# A helical minibinder against a bacterial MIP18 family-like protein

The starting design was a 91-residue helical minibinder, modelled against a bacterial MIP18 family-like domain-containing protein.

Target sequence: MSSGMPLPVQRKIDSVLQRVKEPETLRSIGELNLVRRVRYSESEKRLIVFMDIADPRSTCMVCSIVNEHLGSSIRRELQREMEREFPGFSVEISG

Starting binder: PSESEKRAKKLEKKLRKIFKKVLKEIKKEVKKEGDKKAEKIATELLEIVENSPDFKEMMEEFKKKEKKFPKKIQKKLHKKMKKYLKELDND

Co-folded model of the target and the binder:
């Protein structure tokens, strides 16, 4: 119940969120609050990251496809860095 | 800087190159058609892409200016951007 994420694990996750940069601003996804929640299970060797990336509803068609590519890039980088910090874990990026 | 930051900067640089390439193609096409208004808009967009201090500012200014194109040209711009962005994913 109160056995939440251990501090060393929490620090690893925070370090990933500081290292992964949003390509448009080059600010970290942690600074930009682009991750809503992280679920961690040591027993299942599983990490689930729930994203909170705003879906820009732009009348500019070019802006929309660029933003889609930026979002995909962020998710790929986050997957890569989480797998690096948690070897052997199943990492899922949701949202 | 982290590897993630390096890849983000590389992506931004590639995106600016794509914007320049597409806008140069559009400018050539509208110049050939004698559309002086569209040619001026394309020139102003190229200046925005080349001179904006960061990518977010570039995108905000691009959005405002590209709306001045006729819808036909806006659709052509979108098609060209989509084509080149697909090629970026292969890298």

Binder helix 1 lay along the target loop from Lys21 to Leu26, with binder Ala8 and Leu11 against target Pro23. Binder helices 3 and 4 gathered around a largely hydrophobic stretch of the target, from Cys60 to His69. All structures and binding effects described here were computed, and none was measured.

## Helix 4 and the hydrophobic stretch

I26V+H78A improved predicted binding over the starting design and became the baseline, the design on which further mutations were made. In helix 4, binder His78 had rested against target Met61, Val62 and Ile65, whereas Ala78 met only Met61. Binder Leu77 also lost its packing against target Val62, and position 26 made no lasting contact in either form. Removing a bulky, polar ring may have suited this nonpolar surface, although the mutations were not tested separately.

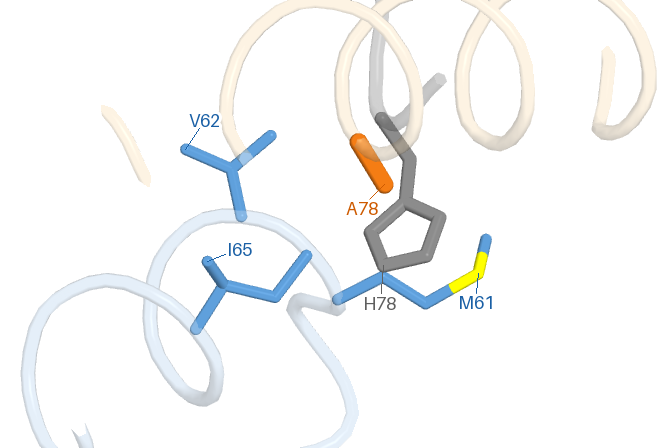
H78A beside target Met61, Val62 and Ile65, with the old side chain in gray, the new one in orange and target residues in blue. Here and below, any dashes link polar atoms that lie close in one sampled model; the text counts only contacts that most of the models share.

R7H+L85Y reduced predicted binding. Binder Arg7 had formed salt bridges with target Glu77 and Glu81, while the shorter, mostly neutral histidine only grazed Glu77. Binder Tyr85 kept target His69 but exchanged the leucine's contacts with Ile65 and Val66 for Glu68. Either the lost charge pairing or the larger ring could have been responsible.

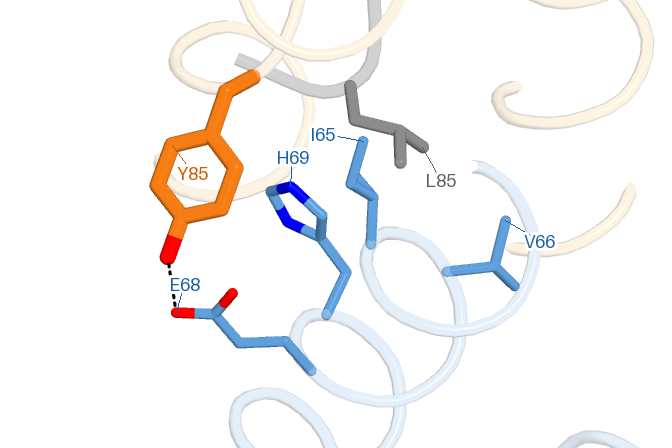
L85Y with target Ile65, Val66, Glu68 and His69.

A8R+M81R was predicted to destabilize the complex severely, and the variant could not be placed reliably on the target. Binder Ala8 had sat against target Pro23, and binder Met81 against target Val62. Long, charged side chains probably fitted poorly at one or both of these nonpolar contacts.

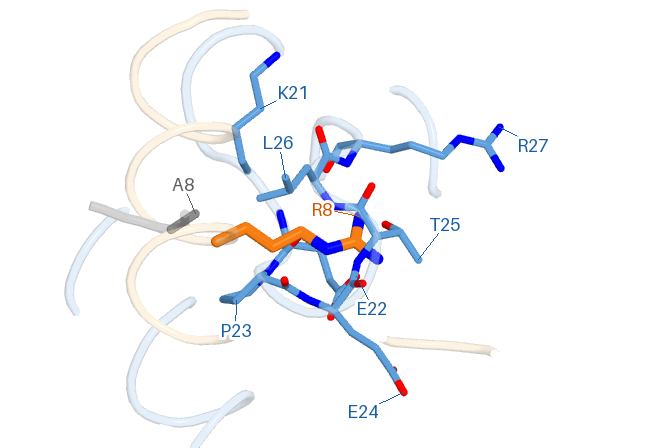
A8R, overlaid on the baseline pose, beside target residues Lys21 to Arg27.

With K9F+L85Y, predicted binding fell sharply. Binder Lys9 had lain against target Leu26, which the phenylalanine hardly reached, so added hydrophobicity brought no added packing. Binder Tyr85 retained only target His69, which binder Leu88 now touched as well. Neither aromatic ring appeared to fit its site well.

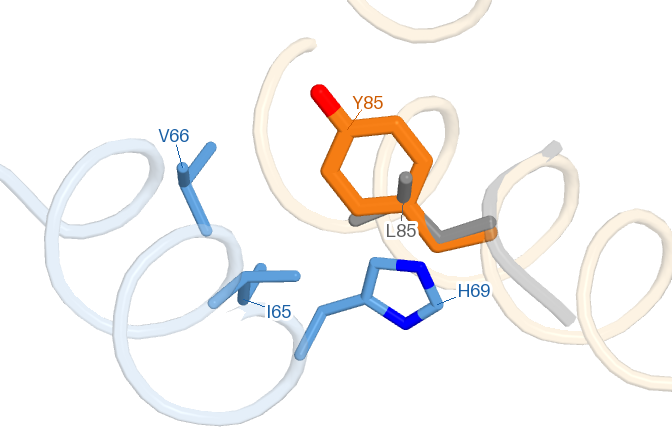
L85Y with target Ile65, Val66 and His69.

E12D+Q74R+K82R reduced predicted binding. Binder Arg82 stayed against target Ile65 and added a salt bridge to Glu68, while binder Arg74 only brushed target Thr59 and Met61. Shortening binder Glu12 to aspartate removed its faint contacts with target Pro23 and Leu26, and binder Met59 lost target Val66. The new salt bridge was evidently not enough to carry this combination.

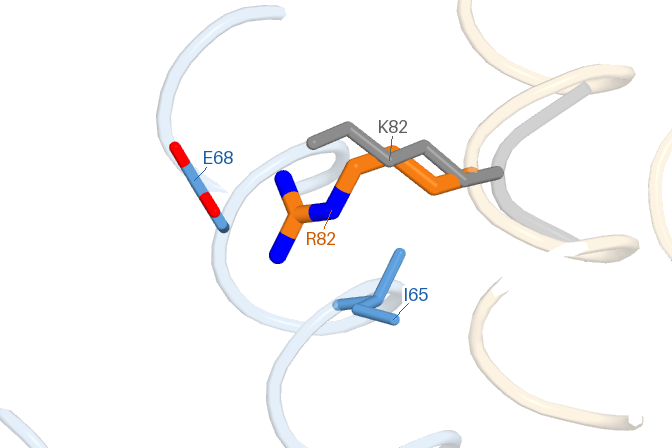
K82R with target Ile65 and Glu68.

## Helix 1, the target loop and the nearby glutamates

R7D+F62Y greatly reduced predicted binding. In helix 3, binder Tyr62 contacted target Cys60 and Val62 just as the phenylalanine had. Binder Asp7, however, lost the arginine's contacts with target Glu77, Arg80 and Glu81. Placing a negative charge near those glutamates seemed the likelier cause, though a cost from the tyrosine hydroxyl could not be excluded.

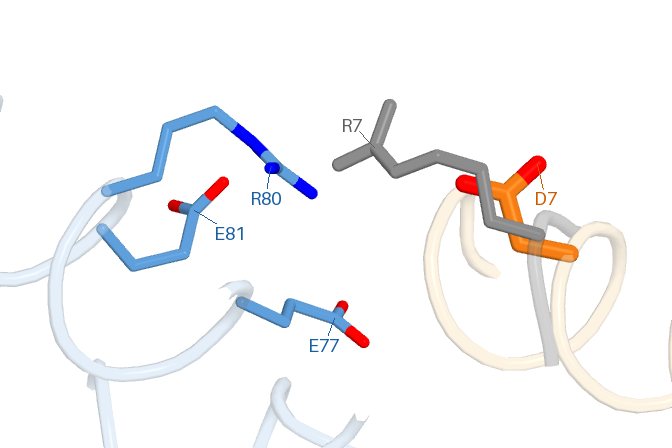
R7D with target Glu77, Arg80 and Glu81.

A8L+M81Q was predicted to be strongly destabilizing, and no dependable bound arrangement emerged. Neither mutation introduced a charge, so charge alone could not explain the sensitivity of this pair of positions. Extra bulk against target Pro23, a polar amide against target Val62, or both may have disrupted the fit.

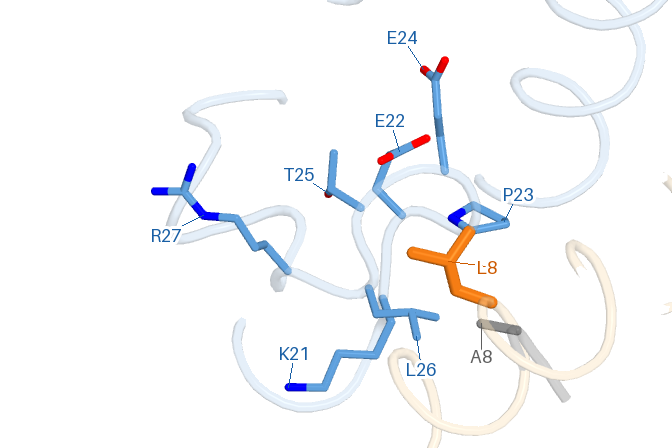
A8L, overlaid on the baseline pose, beside target residues Lys21 to Arg27.

E3D left predicted binding essentially unchanged and was not kept. Neither acidic side chain at binder position 3 made a persistent target contact, consistent with a position that contributed little to the interface.

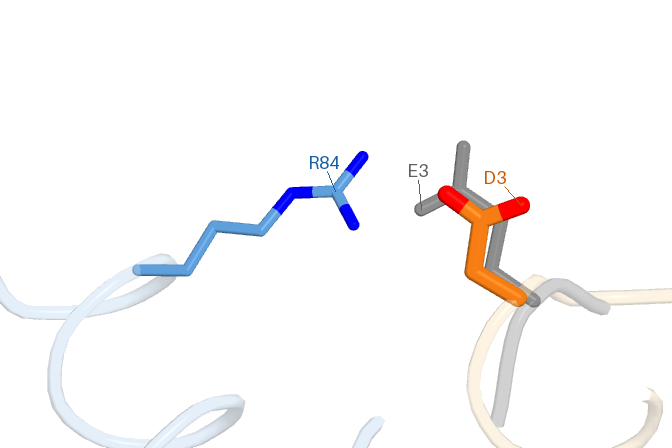
E3D with target Arg84.

E12Q was predicted to stabilize the complex and joined I26V+H78A in the baseline. Binder Glu12 had only skimmed target Pro23 and Leu26. Gln12 hydrogen-bonded to the backbone of target Pro23 and Glu24 and settled against Leu26. Glutamine has nearly the same reach as glutamate, but its amide can donate hydrogen bonds to backbone carbonyls, which probably explained the gain. Nearby, binder Ser4 switched its hydrogen bond from target Glu77 to the backbone of target Lys21.

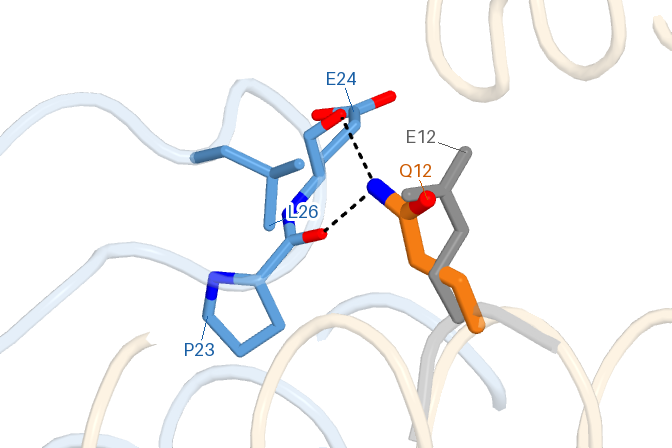
E12Q with target Pro23, Glu24 and Leu26.

Against this new baseline, A8I+K75G reduced predicted binding. Binder Ile8 reached target Lys21 and Glu77 in addition to Pro23, while binder Ser4 traded its bond to the Lys21 backbone for one to Glu77. In helix 4, Gly75 gave up most of the lysine's contact with target Met61. The branched isoleucine may have shifted helix 1, and glycine may have loosened helix 4.

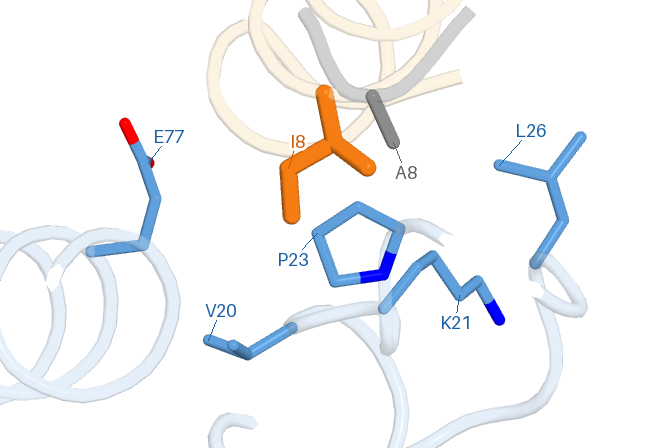
A8I with target Val20, Lys21, Pro23, Leu26 and Glu77.

## Helix 3 and the surface around target His69

Predicted binding dropped steeply with S2E+F55H+K82F. Binder Glu2 lost the serine's light contacts with target Arg19 and Lys21, but binder His55 still met target Glu24 and binder Phe82 still met target Ile65. Elsewhere, binder Met59 lost target Val66, and binder Lys67 lost its hydrogen bond to target Thr59. These modest changes did not clearly explain so large an effect.

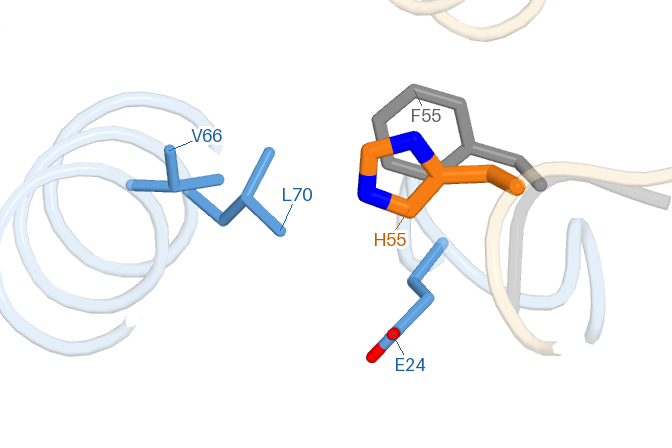
F55H with target Glu24, Val66 and Leu70.

K56I+L77S+L85P was predicted to destabilize the complex greatly, leaving no trustworthy model of its contacts. In the baseline, binder Lys56 had touched target Glu24, binder Leu77 had grazed target Val62, and binder Leu85 had covered target Ile65, Val66 and His69. Proline lacks the backbone NH used in helical hydrogen bonding, and serine removes hydrophobic bulk, so damage to helix 4 was a plausible cause.

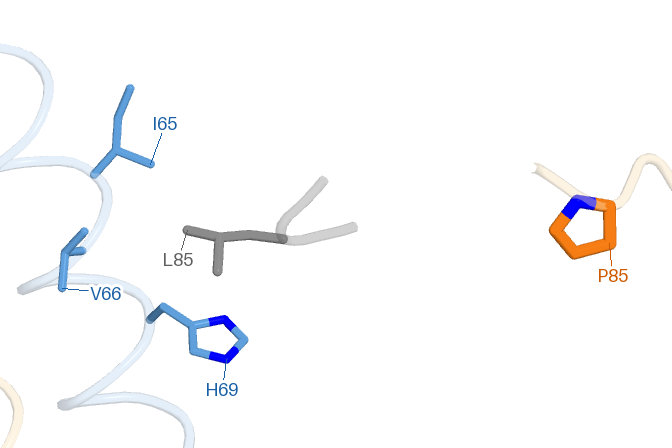
L85P, overlaid on the baseline pose, with target Ile65, Val66 and His69.

L85Y on its own reduced predicted binding. The tyrosine again kept target His69 while losing Ile65 and Val66. The effects also spread: binder Gln12 lost its bond to the target Glu24 backbone and its contact with Leu26, and binder Met59 lost target Cys63. This variant isolated Tyr85 as unfavorable, perhaps because its large ring altered how the whole binder sat.

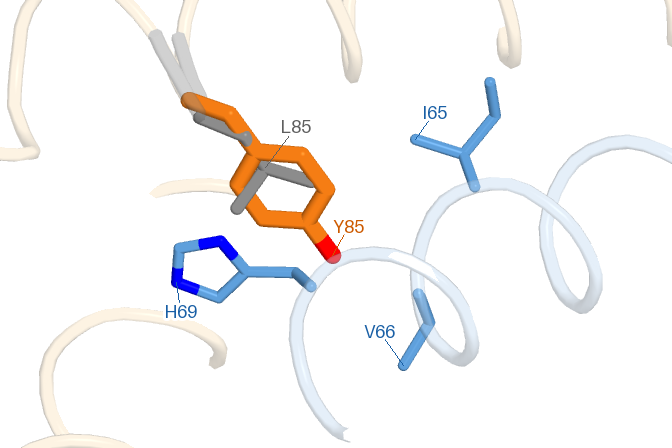
L85Y alongside target Ile65, Val66 and His69.

D89T made no appreciable difference to predicted binding and was not carried forward. Binder Asp89, in the tail after helix 4, had formed a salt bridge with target Arg76, whereas threonine only brushed target His69. That peripheral charge pair appeared to be dispensable.

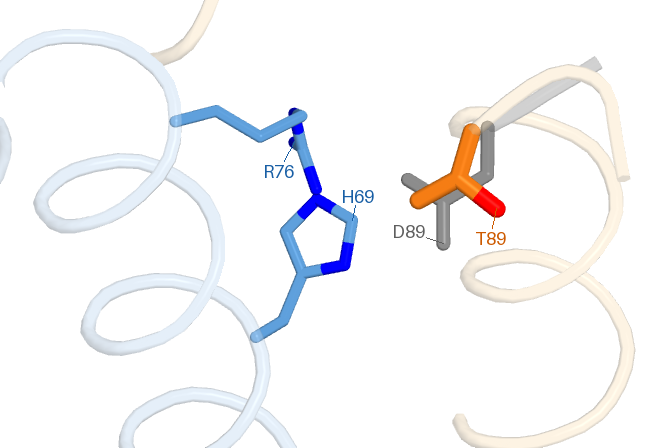
D89T with target His69 and Arg76.

L11Y+F55K was predicted to destabilize the complex. Binder Tyr11 kept target Pro23, reached Ser73 and hydrogen-bonded to the His69 backbone, while binder Lys55 remained against target Glu24 without forming a salt bridge. However, binder Ala8 came away from target Pro23, and binder Ser4 lost its bond to target Lys21. The tyrosine may have gained its contacts by displacing helix 1, although losing the Phe55 ring could also have mattered.

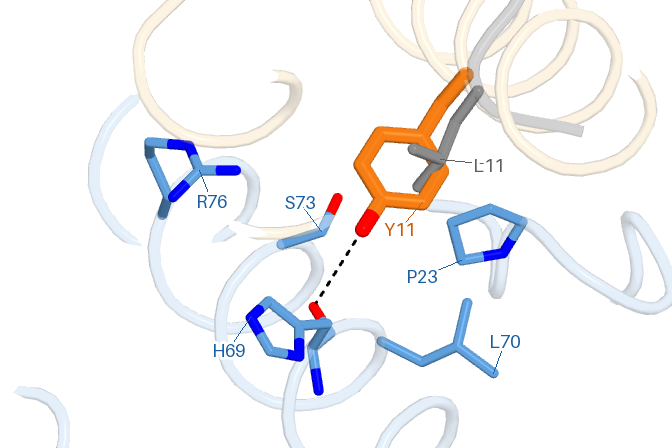
L11Y with target Pro23, His69, Leu70, Ser73 and Arg76.

With F62V, predicted binding was about unchanged, and the baseline kept its phenylalanine. The smaller side chain lost contact with target Val62 and only grazed target Cys63. Binder Glu66 and Leu77 picked up packing against target Val62, and binder Met81 against target Ile65, which may have compensated.

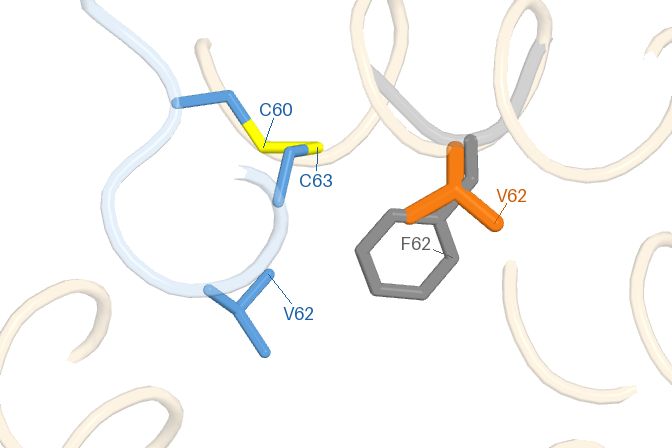
F62V with target Cys60, Val62 and Cys63.

K56A+L77M+L85A improved predicted binding and was adopted. Binder Ala56 preserved the contact with target Glu24, and the flexible Met77 packed against target Val62, which leucine had scarcely reached. Binder Ala85 touched only target His69, while binder Glu66, Met81 and Leu88 gained target Cys60, Ile65 and His69, respectively. Binder Lys63 lost target Cys60, and the polar links from binder Lys67 and Asp89 to target Thr59 and Arg76 disappeared.

Alanine at position 85 surrendered the same contacts as tyrosine had, suggesting that the tyrosine's bulk mattered more than the lost packing. A smaller residue may have let its neighbors settle closer, but the gain could not be assigned to any one mutation.

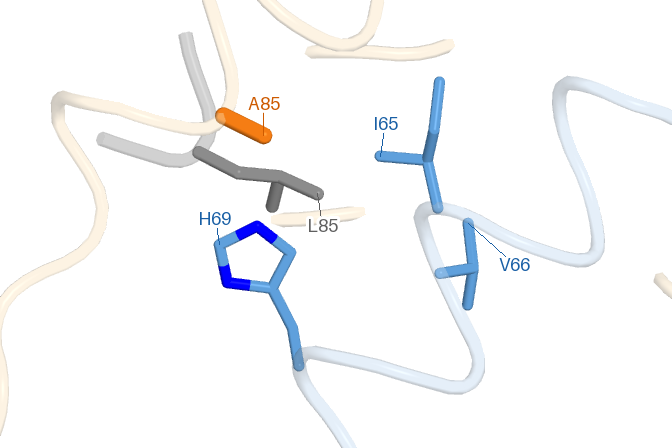
L85A with target Ile65, Val66 and His69.

## The whole interface

The best design carried E12Q+I26V+K56A+L77M+H78A+L85A. Its predicted binding was greatly improved over the start, and its interface was modelled with confidence.

Final binder: PSESEKRAKKLQKKLRKIFKKVLKEVKKEVKKEGDKKAEKIATELLEIVENSPDFAEMMEEFKKKEKKFPKKIQKKMAKKMKKYAKELDND

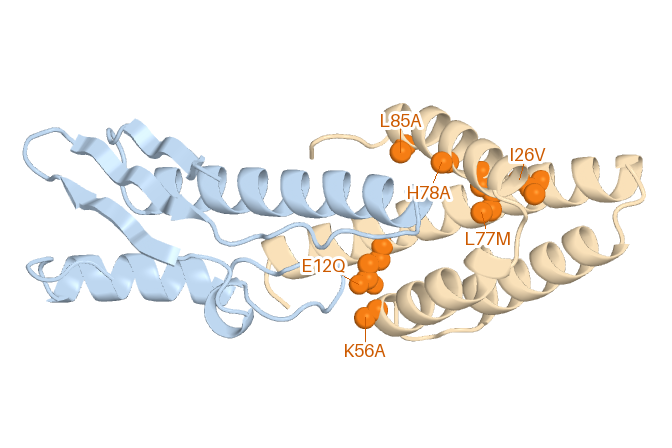
The final complex, with the target in pale blue, the binder in pale orange and side chains that differ from the start as orange spheres.

The predictions favored a binder that held both the target loop and the hydrophobic stretch. At the loop, the clearest preference was for glutamine at binder position 12, a neutral hydrogen-bond donor long enough to reach the backbone of target Pro23 and Glu24. The best design also kept a small Ala8 and an aliphatic Leu11 against target Pro23, a positive Arg7 beside target Glu77, and an aromatic Phe55 against target Glu24. Along the hydrophobic stretch, the favored arrangement placed nonpolar binder Phe19, Met59, Met77 and Met81 around target Val62, Cys63, Ile65 and Val66, with small alanines at binder positions 78 and 85. Support for these other preferences came from combined mutations or from contacts alone.

The predictions disfavored tyrosine at binder position 85, even by itself. They also disfavored combinations that enlarged Ala8, replaced Arg7, made Met81 polar, or put proline or glycine into helix 4. Additional contacts and peripheral salt bridges were poor guides to predicted binding, which appeared to depend more on side chains that let both parts of the interface seat together.